# Side-chain chemistry of a minibinder against a DUF600 domain-containing protein

The target is a DUF600 domain-containing protein, or possibly one domain of it: MKEFEERFSELQADMVSICMEYVENRADKVYVYASYEEDMISSSFFYFINNNYVECHKVNDALKNGEKRYDVSPERMFQVLQIISEDIERIEMLCKEYEKDMPTEMKLIYDTKSGKFKAEYEYDLIHTNDDIKTADDFADEWFEEVKNNNL

The starting design is a 94-residue minibinder: MSDFAELKSRFAKFIRALIKLRRAKRKGGSDEEEDKLAEEVIKELNEFLEELSKLPDPPSKSSILYKVIRDLNDGPSKIDERDAMIVLRALFNV

Predicted complex (target, then binder):
């Protein structure tokens, strides 16, 4: 349905947008990981900058000489994660409103040069039934997958 | 990095305990089961805080890390574990 898909996409665009604000729009690609299982929210974001895959707290490692440094304070990172969490909650409410299944996992990729957006979804519980791994561990696995496969 | 690895391991145990308690409350578990699970949450949280206090320059109790941990433990309808992990990684630059 156009209304649902449009509103769903707008919320995802907001998640990407706040991650782009974090790096002052100076990134080649943005990656957002979102997990929502049985009221447990987990999210993270990372970047492709200057041919380097870097987590949000290490974005300065990707800079060339003379480039302006990013503000990587924990307070700033937390503010981004709070906005992402609010968008995840809005997606959940939207899914309830339209009687659609809420994804348990969303993997968002935005290519700033082409403008191409890609999203992958899971609907089965992933970390809830794992005796060892948390959502953080699955986010780390995705980071390594992206890096190892140049996604 | 043994210090970050130990802290991550302790935090994961706290999170798993918290998930078990939340699931038991949703299913309407017995008071006895919920009390046992709540004791495990408190145990795992205290062990994590003890390891955190062993850092040469431990974070202040007013820090965002403690705020996130308190929010997780106080039981809002949503748990946001990644906030705590991001702050923890920033402390170790990993």
């Amino acid at each position: 349905m156009k209304e649902f898909e449009e509103r769903f996409s707008e919320l995802q665009a907001d998640m990407v947008s706040i991650c782009m604000e974090y790096v002052e729009n100076r990134a080649d690609k943005v990656y957002v990981y979102a997990s929502y299982e049985e009221d447990m929210i987990s999210s993270s974001f990372f970047y492709f900058i200057n041919n380097n895959y870097v987590e949000c707290h290490k974005v300065n490692d990707a800079l060339k000489n003379g480039e302006k440094r990013y503000d990587v304070s924990p307070e700033r990172m937390f503010q981004v994660l709070q906005i992402i969490s609010e968008d995840i909650e809005r997606i959940e409410m939207l899914c309830k409103e339209y009687e659609k299944d809420m994804p348990t996992e969303m993997k968002l990729i935005y290519d700033t040069k082409s403008g191409k957006f890609k999203a992958e979804y899971e609907y089965d519980l992933i970390h809830t039934n794992d005796d060892i791994k948390t959502a953080d561990d699955f986010a780390d696995e995705w980071f390594e997958e992206v890096k190892n496969n140049n996604l | 990095m043994s210090d970050f690895a130990e802290l991550k391991s302790r935090f994961a145990k706290f999170i798993r305990a918290l998930i078990k308690l939340r699931r038991a409350k949703r299913k309407g578990g017995s008071d006895e089961e919920e009390d046992k699970l709540a004791e495990e949450v408190i145990k795992e949280l205290n062990e994590f805080l003890e390891e955190l206090s062993k850092l040469p320059d431990p974070p202040s109790k007013s820090s965002i890390l403690y705020k996130v941990i308190r929010d997780l433990n106080d039981g809002p309808s949503k748990i946001d574990e990644r906030d705590a992990m991001i702050v923890l990684r920033a402390l170790f630059n990993v």

The site on the target comprises a strand and adjoining loop (Y36 to S44), a helical face bearing F78 and L81, and an acid-rich stretch from H127 to D140. The binder meets it with its first, third and fourth helices and the loop before the fourth. All structures and outcomes described here are computed, and none has been measured. Each design is compared with the parent, the best design up to that point.

## 1. R16K/M85F

Per the model, R16K/M85F probably boosts affinity. In the first helix, R16 hydrogen-bonds to the backbone of target D131 and I132, whereas K16 reaches that of H127, D130 and K133. A lysine ammonium group may suit this cluster of backbone acceptors. In the fourth helix, F85 lies against target D136, as methionine does. The two contributions cannot be separated, and both mutations are carried forward.

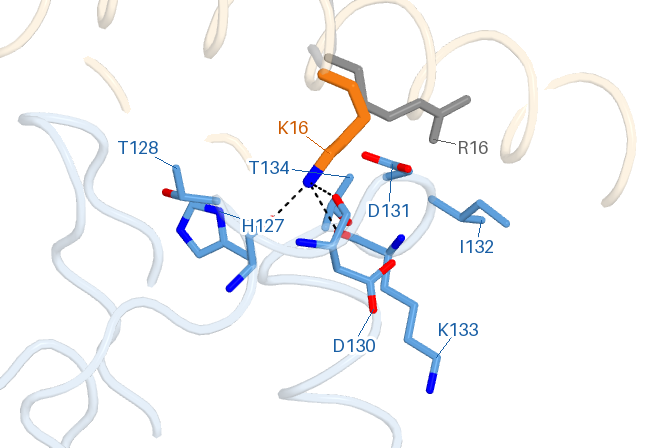
R16K beside target H127 to K133, with the old side chain gray, the new one orange and target residues blue. In every panel, a dashed line is a polar contact in that particular model; only those that persist from model to model count as bonds in the text.

## 2. A12L

With A12L, the modelled complex seems more loosely bound. A12, in the first helix, only grazes target I132 and T134, and the leucine variant cannot be placed reliably. Crowding is a possible cause, though no contacts are available to test it. The parent stands.

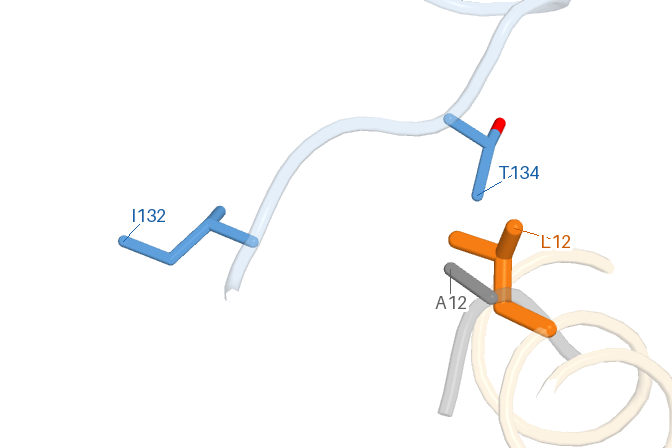
A12L with target I132 and T134.

## 3. S77G/I79V

For S77G/I79V, the predicted binding verdict is favorable. Neither serine nor glycine at loop position 77 holds a lasting target contact, and V79 exchanges isoleucine's packing on target M40 for a light touch on I41. Elsewhere, binder R22 gains a hydrogen bond to the target D39 backbone, and R23 a salt bridge to E38. A smaller, more flexible loop may let the binder settle better. This design becomes the parent.

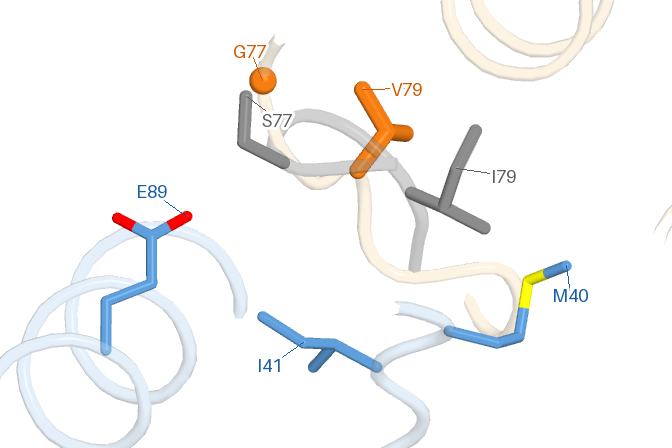
I79V and S77G with target M40, I41 and E89.

## 4. R22V/D80L

The model suggests that R22V/D80L lowers affinity. V22, in the first helix, cannot supply arginine's hydrogen bond to the target D39 backbone. In the loop, D80 hydrogen-bonds to target S43 and S85, while L80 merely brushes I41. Both mutations remove polar partners from a polar surface, so either could be responsible. Neither is kept.

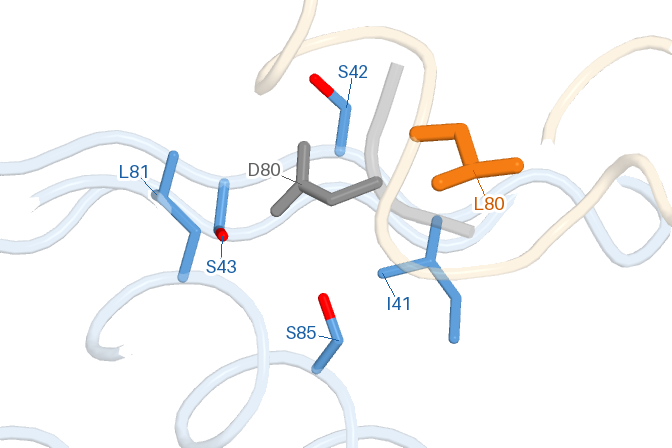
D80L with target I41, S42, S43, L81 and S85.

## 5. K16H/D80L/R89E

With K16H/D80L/R89E, the predicted complex seems much more loosely bound. H16 still bonds to the target backbone at K133 and adds I132, but loses H127 and D130. L80 again forfeits its hydrogen bonds. In the fourth helix, R89E replaces salt bridges to target D136 and D140 with a like charge near E55. Repulsion is a plausible cause, although it is not isolated, and the design is discarded.

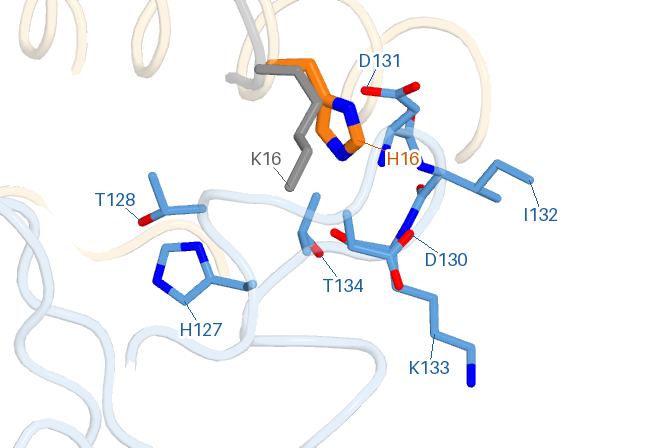
K16H with the target loop from H127 to T134.

## 6. A12Y/R26Y

For A12Y/R26Y, the computed verdict on binding is unfavorable. Y12 rests on target T134 and hydrogen-bonds to D137, but the binder shifts and its K8 loses salt bridges to D136 and D137. Further along the first helix, Y26 packs against target E38 and D39 without arginine's charge pairing. Together with A12L, this suggests little room at position 12. The parent is retained.

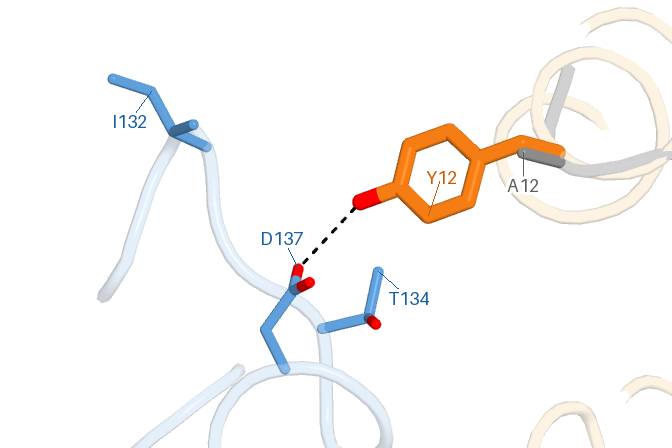
A12Y with target I132, T134 and D137, the old binder overlaid on the new pose.

## 7. D83K

According to the model, D83K probably boosts affinity substantially. D83, in the fourth helix, sits against target F78. K83 keeps that contact, extends to L81 and hydrogen-bonds to Q82. Lysine's aliphatic stem likely suits this nonpolar patch better than a short carboxylate, while its tip finds a polar partner. Binder D80 loses its bond to target S85, evidently a tolerable change. D83K is carried forward.

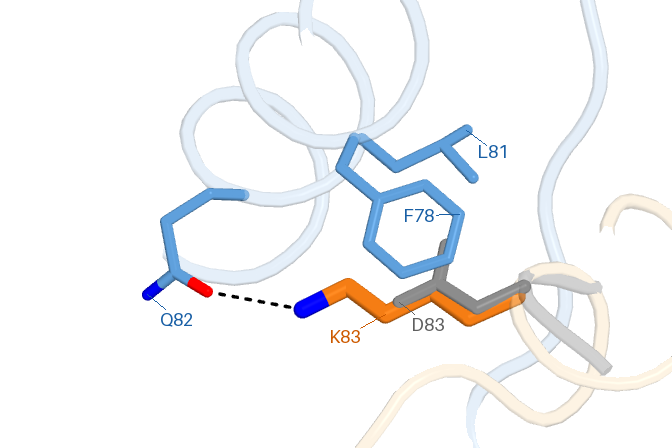
D83K with target F78, L81 and Q82.

## 8. I19A

With I19A, the modelled complex seems about as tightly bound. I19, in the first helix, lies against target E38 and T128, whereas alanine contacts M40. The isoleucine packing therefore appears dispensable, but removing it brings no clear advantage, and the parent stands.

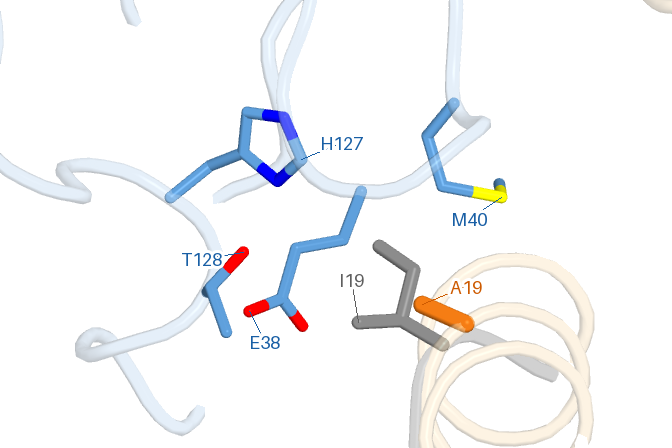
I19A with target E38, M40, H127 and T128.

## 9. F85I

For F85I, the predicted binding verdict is strongly unfavorable. Both side chains rest on target D136, so the local contact does not explain the result. Further away, binder K78 loses a salt bridge to target D39, and L18 loses contact with M40. Isoleucine, branched close to the backbone, may fit this helical position less well than methionine or phenylalanine. It is not kept.

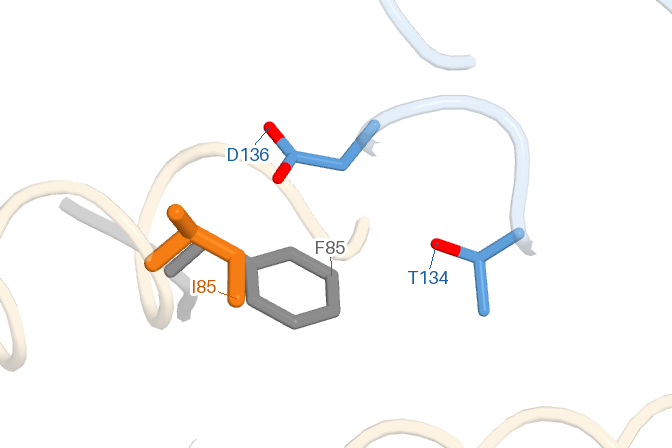
F85I with target T134 and D136.

## 10. V68A/R82S/F85M

Per the model, V68A/R82S/F85M probably raises affinity. Position 68, in the third helix, only skims target F78 either way, and the restored M85 still lies on D136. In the fourth helix, R82S gives up salt bridges to target D136 and D140 but gains a hydrogen bond to the S43 backbone. Binder R22 also forms a salt bridge with target D39. A small residue may fit more closely against the strand, though no mutation can be credited alone. All three enter the parent.

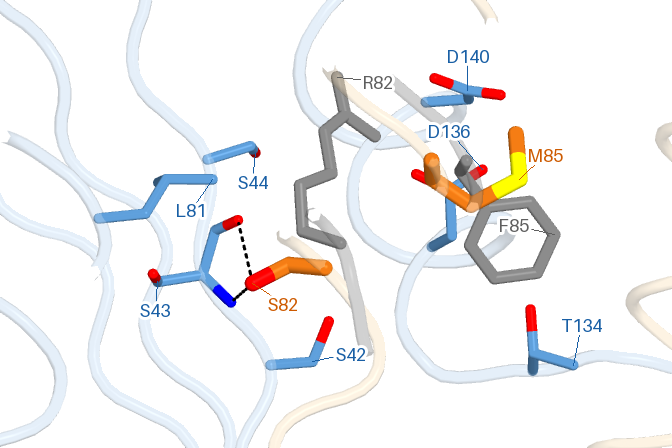
R82S and F85M with target S42, S43, S44, L81, T134, D136 and D140.

## 11. K16F/K78R

With K16F/K78R, the computed complex seems less tightly bound. F16 packs on target D131, I132 and T134 but cannot donate lysine's hydrogen bonds. In the binder loop, R78 keeps the bond to target Y36 and adds one to the E38 backbone, yet loses the salt bridge to E92. Either loss could matter, and both lysines are retained.

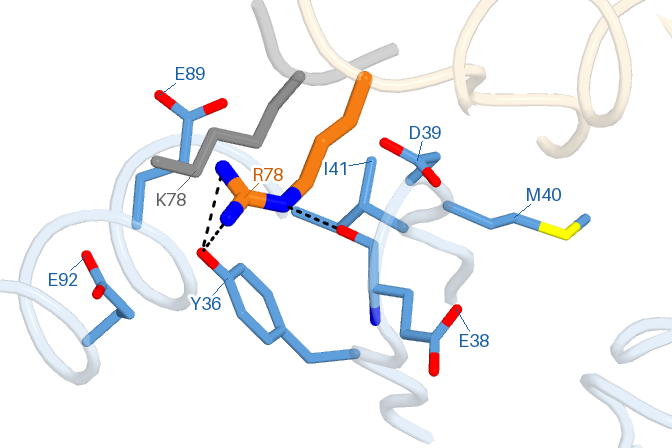
K78R with target Y36, E38 to I41, E89 and E92.

## 12. R22I/I64L/K78Q

For R22I/I64L/K78Q, the modelled binding verdict is unfavorable. I22 loses the salt bridge to target D39. Q78 preserves the bond to target Y36 and removes a like charge near K96, but also sacrifices the pairing with E92. L64, in the third helix, covers target P74, E75 and F78 just as isoleucine does, making the lost charges the likelier explanation. The parent stands.

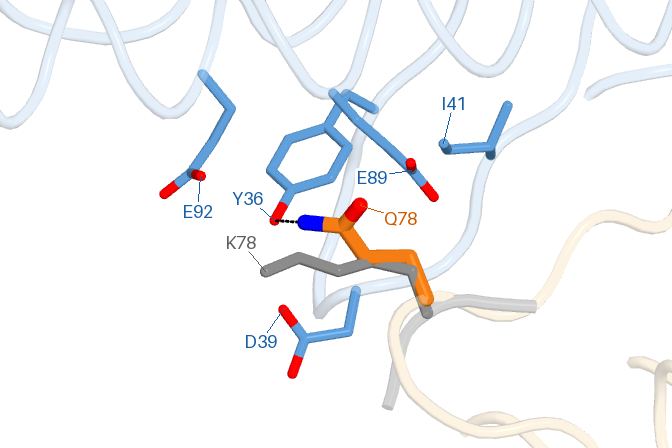
K78Q with target Y36, D39, I41, E89 and E92.

## 13. E81T/R89K/A90N

The model indicates that E81T/R89K/A90N, all in the fourth helix, probably lowers affinity. Binder E81 spans two target segments, bonding to I41 and S42 and to the backbone of A135 and D136. Threonine keeps only the first pair, presumably for lack of reach. K89 pairs with target E55 and D140 instead of D136 and D140, and position 90 moves its contact from P74 to H57. None is carried forward.

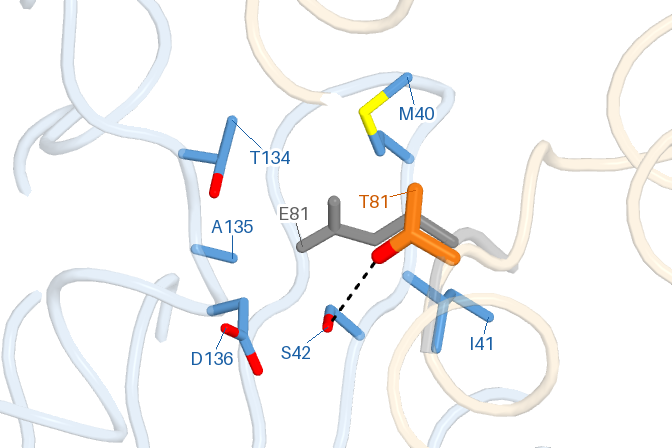
E81T with target M40 to S42 and T134 to D136.

## 14. L18F/R22L/R26Y

With L18F/R22L/R26Y, the predicted complex seems far more loosely bound. In the parent, L18 grazes target M40, R22 forms a salt bridge with D39 and R26 lies against E38. None of the replacements maintains a target contact. Uncharged, bulky residues on this part of the first helix appear poorly matched to the acidic loop, and the design is discarded.

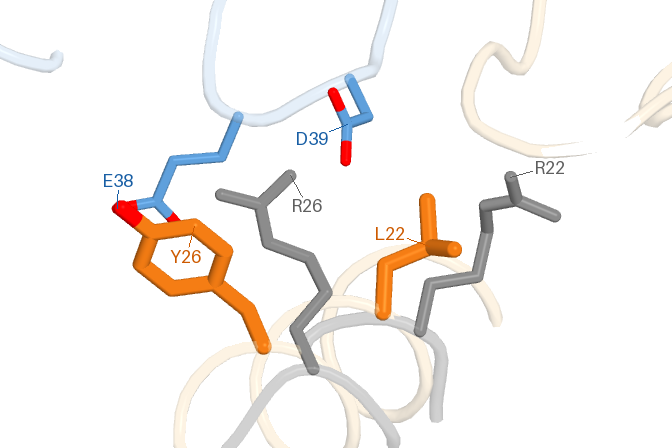
R26Y and R22L with target E38 and D39.

## 15. R89K/A90N

For R89K/A90N, the computed binding verdict is unfavorable. K89 reproduces arginine's packing on target H57 and its salt bridges to D136 and D140, while N90 contacts H57 and M77 in place of P74. These contacts offer no clear explanation, although binder R22 also loses its salt bridge to target D39. The parent is unchanged.

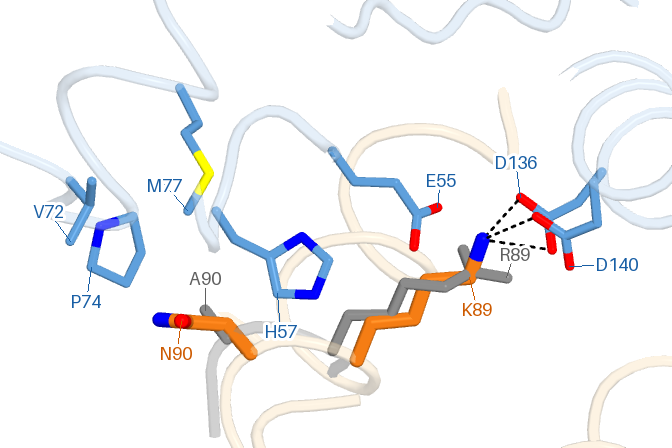
R89K and A90N with target E55, H57, V72, P74, M77, D136 and D140.

## 16. L49I/A90N

Per the model, L49I/A90N probably leaves affinity about the same. Position 49, in the second helix, has no persistent target contact with either residue. N90 keeps the contact with target P74, adds M77 and hydrogen-bonds to the V72 backbone, without evident benefit. Its tolerance here points to R89K as the likelier liability in design 15, perhaps because arginine bridges two carboxylates more effectively. The parent stands.

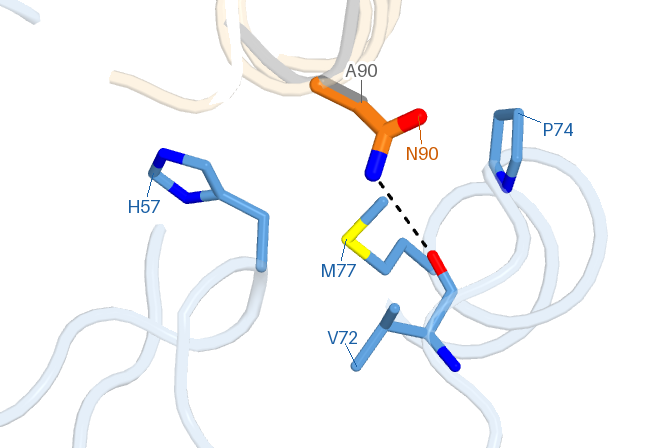
A90N with target H57, V72, P74 and M77.

## What the predictions favor

The best design overall is design 10, which differs from the start by R16K/V68A/S77G/I79V/R82S/D83K: MSDFAELKSRFAKFIKALIKLRRAKRKGGSDEEEDKLAEEVIKELNEFLEELSKLPDPPSKSSILYKAIRDLNDGPGKVDESKAMIVLRALFNV

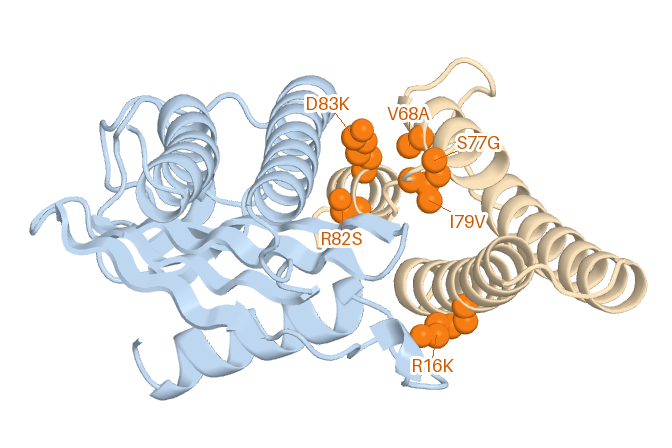
The final complex, with the target pale blue, the binder pale orange and side chains that differ from the start as orange spheres.

This design is predicted to bind far better than the start, and its interface is modelled with confidence. The predictions favor basic binder residues opposite the target's acids: K8 at D137 and D140, R22, R23 and R26 along E38 and D39, K78 at E92, and R89 at D136 and D140. They also favor hydrogen bonds to exposed target backbone, supplied by binder K16, V79, the long E81 and the small S82. On the target's helical face, binder I64 and I86 provide nonpolar packing, and K83, the only isolated improvement, combines a long stem with a polar tip. Methionine or phenylalanine is accommodated at binder position 85.

The predictions disfavor bulk at binder position 12 and isoleucine at 85. With less certainty, because these mutations occur only in combination, they also disfavor aromatic residues at 16 and 26, nonpolar residues at 22 and 80, a shorter side chain at 81, and replacement of K78 or R89, especially an acid at 89.